A tyrosine on a β-strand, with tryptophans close by, marked the binding site on the target, a tryptophan-rich protein from Mastigocoleus. The site combined aromatic and aliphatic side chains with several lysines, and the binder was a nanobody (VHH) of 112 residues. All structures described here were generated by a model, and the effects on binding were predicted from them, not measured.

Target sequence, which may be a single domain of the protein: MPKKQKYPHLLNSKWTSQKKIDGWRHFRVINRKNQSKWVYAEMVAACDPEVRFWINAQLLKDRSQWEAGWLSLREMHGGD

Starting nanobody: EVQLVESGGGLVQAGGSLRLSCVASGIIKRTRAMAWYRQPPGNERDWVATILFGIAYYADSVKGRFTVSRDNAKNTLYLQMNSLEPEDTATYYCWDINNDIWGQGTLVTVSS

This is the structural model for those sequences.
Amino acid sequence: MPKKQKYPHLLNSKWTSQKKIDGWRHFRVINRKNQSKWVYAEMVAACDPEVRFWINAQLLKDRSQWEAGWLSLREMHGGD
Amino acid sequence: EVQLVESGGGLVQAGGSLRLSCVASGIIKRTRAMAWYRQPPGNERDWVATILFGIAYYADSVKGRFTVSRDNAKNTLYLQMNSLEPEDTATYYCWDINNDIWGQGTLVTVSS
């Protein structure tokens, strides 16, 4: 079977970082690019368009550091 | 013009340690994220570590053995490599992800 695109729902996805990144926790993916076998996502803070950076999309799978959606601190740390 | 220069590679015995440096030869004004990659002989380039505003991320194969850090005053990115294994043999590259700038690479050879 032909290889399908890794991370098919990456663009426009929403993420919450476990640690503040330049003062923010909520991010949206606004771009993607491939480098070799790796996929990179350009993240932008939900409320500050000047806070933006590229990361390896694999990092978003690390649930100790990223959660899907824009979550409150309680949702990030409560329950589990 | 900004360029990245890696250093600190060399030949080391398995179980040994090395510290790699990546020095910007100019002022990098948008250094929000930097990464280390490595290319083993005959293989494609693989991700090793990323540092983003002091938050470090690692590939599973190096977690607990490698530490990435950055000294912004010196425009220098470091990779401390401990408990080296022959499988860590590769040319190591630093990458300024936001500006899409790569260094020339530094060779690390780990003998058994």

Residues are numbered sequentially along each chain, not by an antibody scheme. The tyrosine was target Y40. In the starting model it formed a hydrogen bond with the binder's framework residue Y37 and lay against W95 and I97 of CDR3. Also in the framework, binder W47 rested on target W38 and L59, and binder D46 formed a salt bridge with target K37. The binder's CDR2 contributed L52, F53, I55 and Y57, and its CDR1 contributed R32.

## Mutant 1: R32->N

The CDR1 mutation R32->N was predicted to be damaging. Binder R32 had formed a hydrogen bond to the backbone of target E50 while lying against target F53. The mutant could not be placed reliably on the target, so its contacts were unknown. Asparagine can also donate hydrogen bonds, but it was probably too short to reach the backbone and cover the aromatic ring.

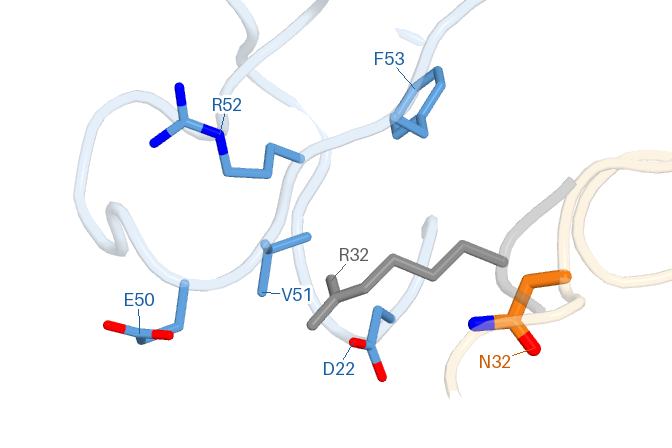
R32->N near target E50, R52 and F53, with the old side chain in gray, the new one in orange and the target's residues in blue. These views use one predicted model apiece and draw its polar contacts as dashes; the text goes by what most predictions agree on, which may be fewer bonds.

## Mutant 2: L52->E

Predicted binding was reduced by L52->E in CDR2. The leucine had sat against target I21 and F53, both nonpolar. No dependable pose emerged for the mutant, but a likely cost was moving a carboxylate out of water and onto a surface that could not balance its charge.

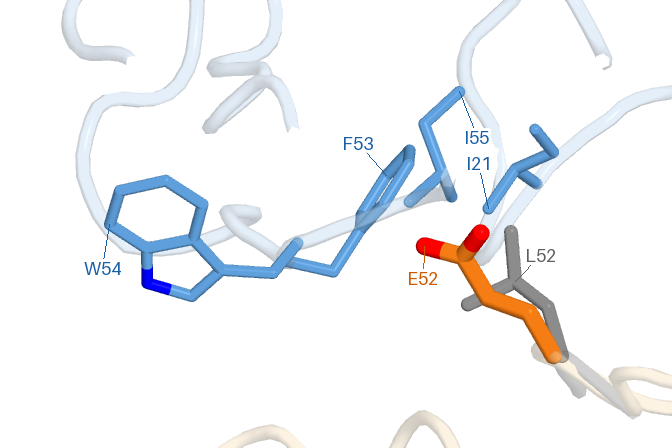
L52->E laid onto the earlier design's pose, beside target I21, F53, W54 and I55.

## Mutant 3: F53->S

F53->S in CDR2 was predicted to be tolerated. The binder's phenylalanine had leaned on target I21 and D22, in a loop. Serine gave up that packing and formed a hydrogen bond to target D22, while binder N98 gained contact with target W54. The new interactions may have offset the loss of the ring. With no clear gain, the mutation was not kept.

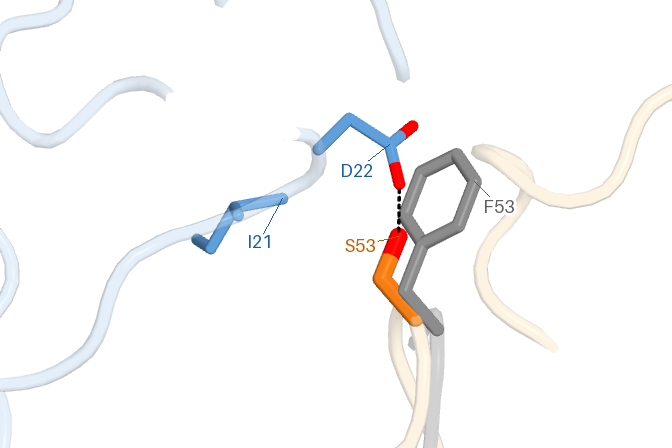
F53->S beside target I21 and D22.

## Mutant 4: F53->G + Y57->F

Together, F53->G + Y57->F reduced predicted binding. Binder F53 had touched target I21 and D22, and binder Y57 had rested on target L59 and Q65. The model of the mutant was too uncertain to show what replaced these contacts. Glycine offers neither a ring nor a serine's hydroxyl and can loosen a loop, while phenylalanine lacks the tyrosine's polar tip. Either change could have been responsible.

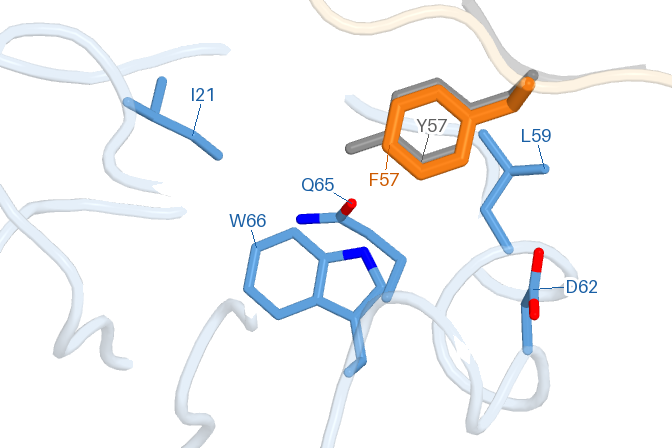
Y57->F with target L59, D62, Q65 and W66.

## Mutant 5: I55->L + Y57->S

The CDR2 pair I55->L + Y57->S was predicted to be damaging. Binder I55 had lain along target K19, and binder Y57 against target L59 and Q65. The mutant had no trustworthy placement. Shrinking tyrosine to serine was the larger chemical change and so the likelier cause, although this mutant did not separate the two mutations.

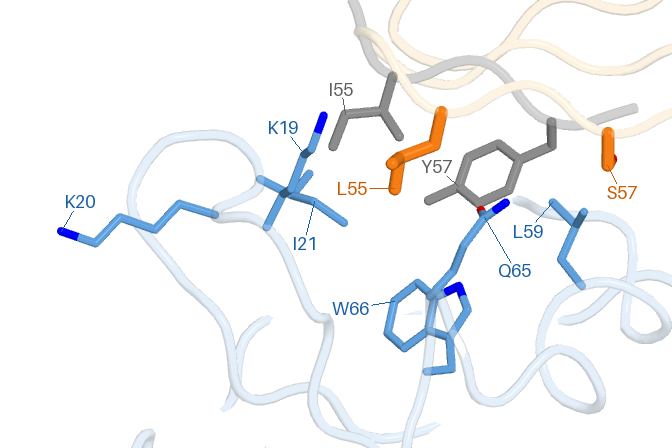
I55->L + Y57->S with target K19, I21, L59 and Q65.

## Mutant 6: K29->L + F53->E

With K29->L + F53->E, predicted binding was greatly reduced. Binder K29, in CDR1, had made no steady contact with the target, whereas binder F53 had sat on target I21 and D22. A glutamate there might have been repelled by the aspartate, which the neutral serine had been able to hydrogen-bond. No reliable pose was available to check this, and an effect of K29->L on the shape of CDR1 remained possible.

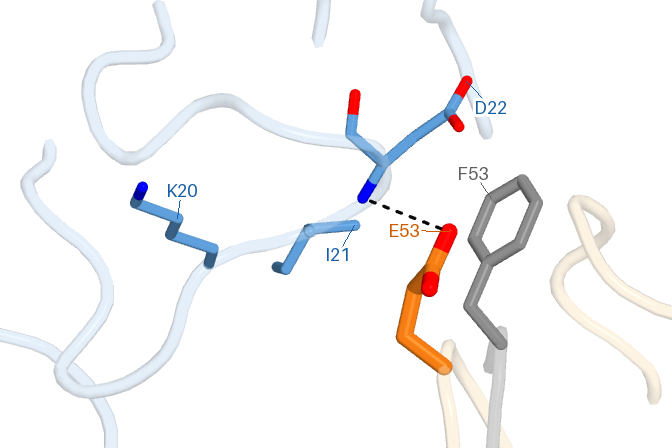
F53->E next to target K20, I21 and D22.

## Mutant 7: Y57->N

On its own, Y57->N was predicted to be damaging. The mutant's contacts could not be assigned with confidence, but the single mutation showed that this position mattered to the prediction. A small polar amide probably could not replace the broad surface that the tyrosine had presented to target L59 and Q65.

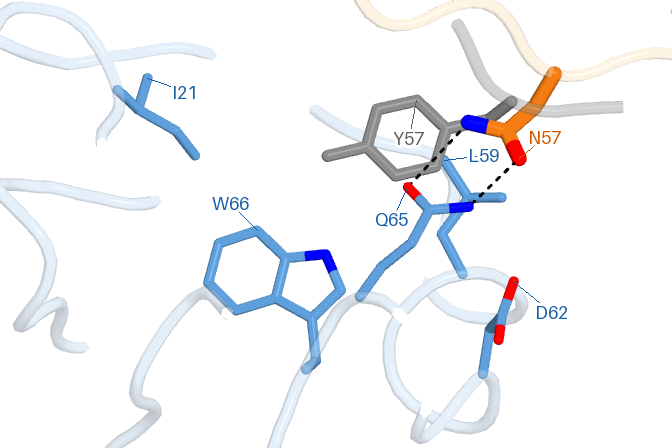
Y57->N among target L59, D62, Q65 and W66.

## Mutant 8: L52->K

L52->K sharply reduced predicted binding. It put a positive charge where the leucine had met target I21 and F53, and the model settled on no convincing arrangement. Since both glutamate and lysine had fared poorly, the likely problem was charge of either sign on this hydrophobic patch.

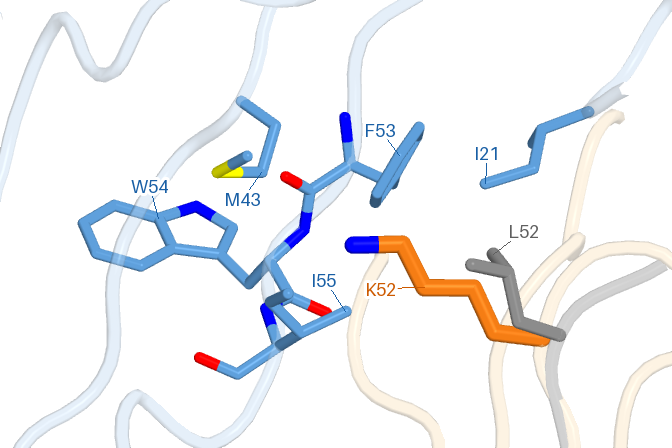
L52->K laid onto the earlier design's pose, with target I21, M43, F53 and I55.

## Mutant 9: Y57->W

Predicted binding was essentially unchanged by Y57->W. Tryptophan covered target L59 and Q65 as tyrosine had, consistent with a preference for a large aromatic side chain here. The backbone of binder I97 also gained a hydrogen bond to target K33, and binder N98 came against target W54, without a net benefit. The starting nanobody remained the best design so far.

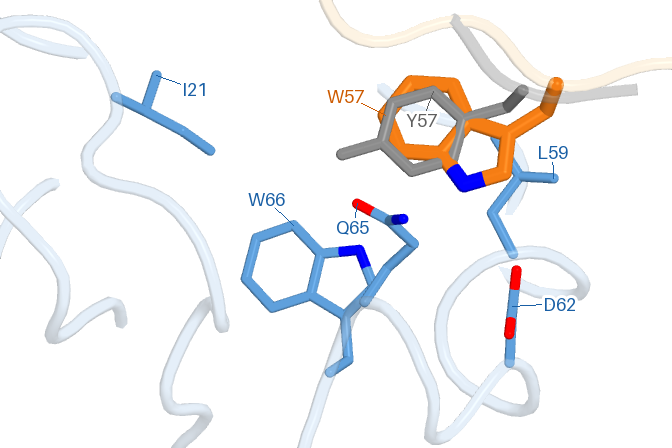
Y57->W with target I21, L59, Q65 and W66.

## Mutant 10: I28->T + R32->K

I28->T + R32->K, both in CDR1, was predicted to be strongly advantageous. Binder position 28 had no steady target contact before or after. Binder K32 stayed against target F53, but its hydrogen bond went to the backbone of target R52 instead of E50. Unlike asparagine, lysine retains a long chain with a positive tip, which can lie along a ring and still reach a backbone carbonyl.

Other parts of the interface shifted too. Binder Y37 gained a hydrogen bond to target N56, binder L52 reached target I55, and the backbone of binder A56 bonded to target Q65, while binder W95 lost contact with target Q35. This suggested a better overall seating of the nanobody, though neither mutation was tested alone and neither could be given the credit. Both were carried forward in the new best design so far.

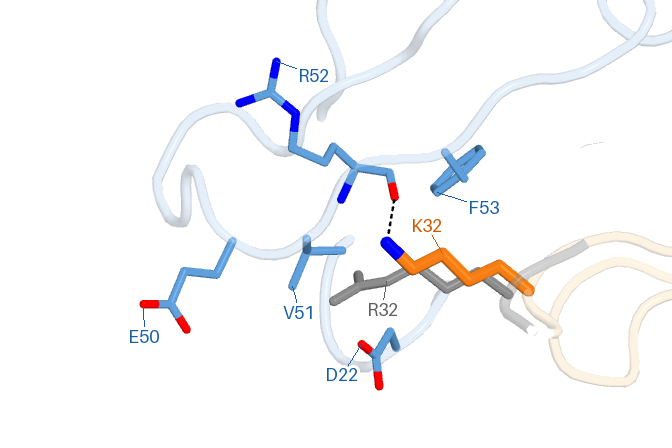
R32->K near target E50, V51, R52 and F53.

## Mutant 11: W95->Q

In CDR3, W95->Q improved predicted binding over the best design so far. The tryptophan had by then been resting only on target Y40. Glutamine kept that contact and added a hydrogen bond to the same tyrosine. Elsewhere, binder E44 formed a salt bridge with target K37, and binder N98 lost a contact with target F53. A tyrosine offers both a ring and a hydroxyl, and the slimmer, polar glutamine may have made better use of the two. The mutation was kept.

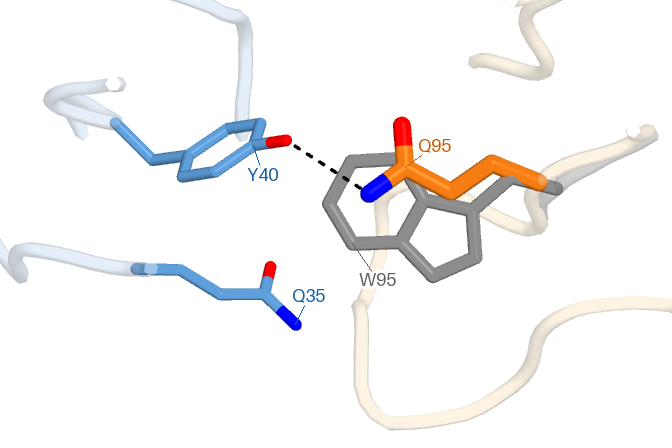
W95->Q beside target Q35 and Y40.

## Mutant 12: I97->T

The CDR3 mutation I97->T was predicted to be advantageous. Isoleucine had touched target Y40 and W54, and threonine held both while also reaching target I55. Binder D100 gained a hydrogen bond to target Q35. Threonine is β-branched like isoleucine but smaller, so it may have let the loop settle closer to the target's strands. It joined I28->T + R32->K + W95->Q in the best design so far.

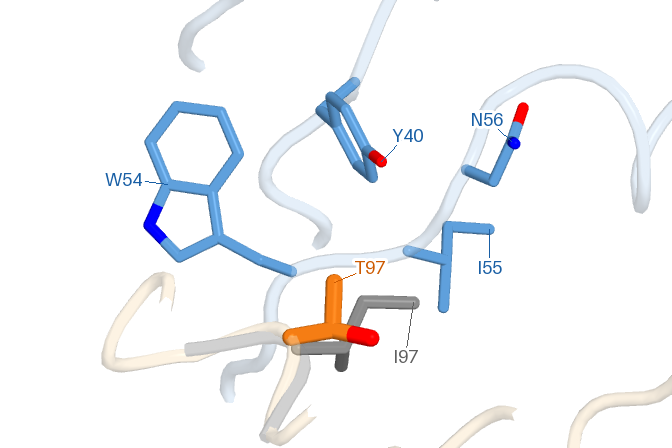
I97->T with target Y40, W54, I55 and N56.

## Mutant 13: L52->F + F53->L

L52->F + F53->L was predicted to be severely damaging. Binder L52 had contacted target I21, F53 and I55. The larger phenylalanine kept target F53 and I55 but left I21, extending instead to target L59, Q65 and W66. At binder position 53, leucine kept target I21 and lost target D22 and F53.

Binder W47 also came away from target L59, and binder I55 from target K19 and I21. Binder R30 gained a salt bridge with target E50 but lay against the like-charged target R52. Although both mutations preserved hydrophobicity, the new shapes appeared to disturb their neighbours' fit. Their separate effects were unknown, and neither was kept.

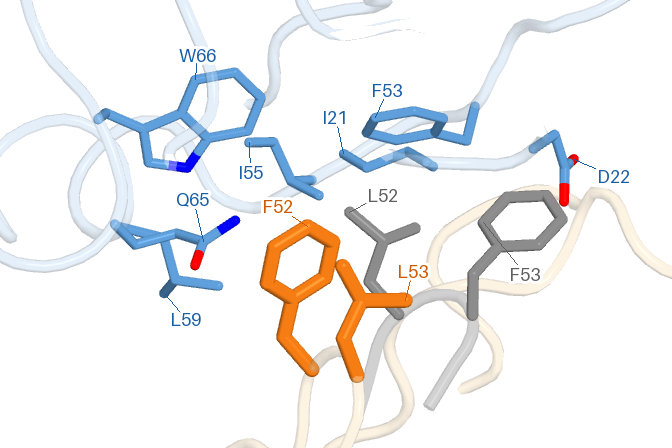
L52->F + F53->L with target I21, D22, F53, I55, L59 and W66.

## Mutant 14: Y57->G

Y57->G reduced predicted binding. In the best design so far, the tyrosine lay against target L59, Q65 and W66 and formed a hydrogen bond to W66. Glycine only grazed target L59. Binder W47 lost target L59, binder L52 lost target I55, and binder F53 lost target F53. A new backbone hydrogen bond from binder G54 to target K19 and a contact between binder I55 and target Q65 did not make up the difference. The ring therefore seemed to support the surrounding packing as well as its own.

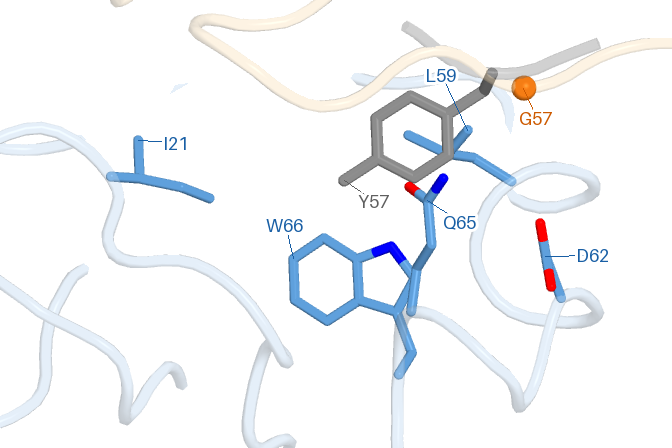
Y57->G beside target L59, Q65 and W66.

## Mutant 15: A33->F + Y57->P

Predicted binding was much reduced for A33->F + Y57->P. Binder A33, in CDR1, had made only glancing contact with target W54 and I55, and there may have been no room for a phenyl ring. Proline removed the tyrosine that had engaged target L59, Q65 and W66, and could also have distorted the backbone. The complex was not modelled with enough certainty to tell these explanations apart.

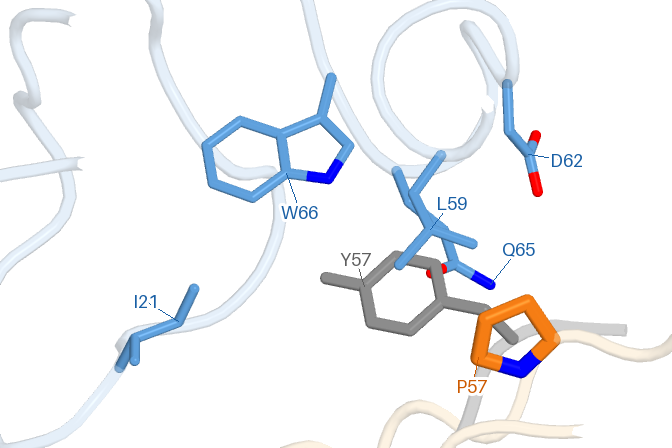
Y57->P near target L59, D62, Q65 and W66.

## Mutant 16: I55->L + D100->E

The combination I55->L + D100->E was predicted to be tolerated. Binder L55 lay against target K19 and I21, just as the isoleucine had. In CDR3, binder E100 exchanged the aspartate's hydrogen bond to target Q35 for a salt bridge with target K33, and binder N98 gained contact with target W54. These conservative changes appeared to be an even trade, and they were not carried forward.

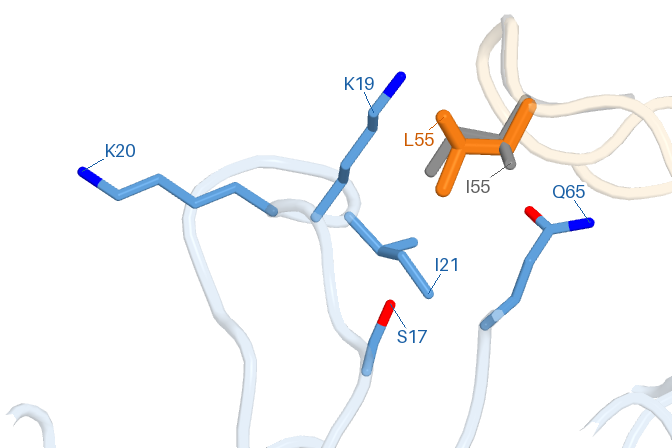
I55->L with target K19, K20, I21 and Q65.

## The best design overall

The best design carried I28->T + R32->K + W95->Q + I97->T. Its predicted binding was greatly improved over the starting nanobody, and its interface was modelled with confidence.

Final sequence: EVQLVESGGGLVQAGGSLRLSCVASGITKRTKAMAWYRQPPGNERDWVATILFGIAYYADSVKGRFTVSRDNAKNTLYLQMNSLEPEDTATYYCQDTNNDIWGQGTLVTVSS

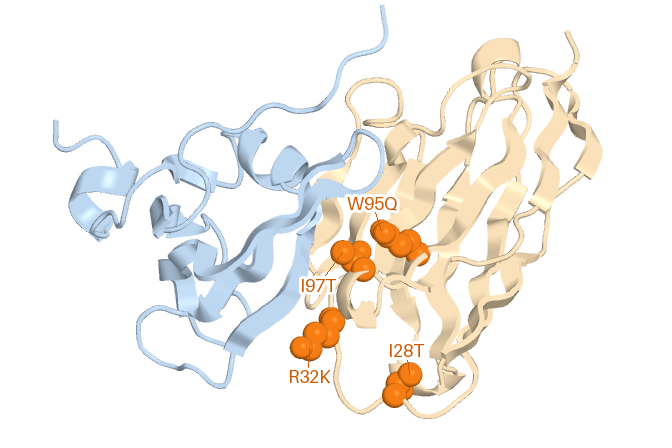
The whole final complex, with the target in pale blue, the binder in pale orange and the side chains that differ from the start as orange spheres.

## What this target wanted from a binder

Around target Y40, the predictions favored modestly sized polar side chains that could still pack: glutamine at binder position 95 and threonine at 97. At binder position 32 they favored a long, positive side chain spanning target F53 and the nearby backbone, with lysine doing best in the company of binder T28. The framework was never varied but stayed involved, with binder Y37 bonding to target Y40 and N56, binder W47 covering target W38, Q58 and L59, and binder E44 and D46 pairing with target K37.

In CDR2, the predictions favored leucine at 52, against target I21, F53 and I55, and a large aromatic residue, tyrosine or tryptophan, at 57, against target L59 and Q65. There was more latitude at binder position 53, which accepted serine, and at binder positions 55 and 100, which accepted conservative changes made together.

The predictions argued against a charge at binder position 52, a short side chain at 32 and a small one at 57. On the weaker evidence of double mutants, they also discouraged extra bulk at binder positions 33 and 52, and an acidic residue at 53, next to target D22.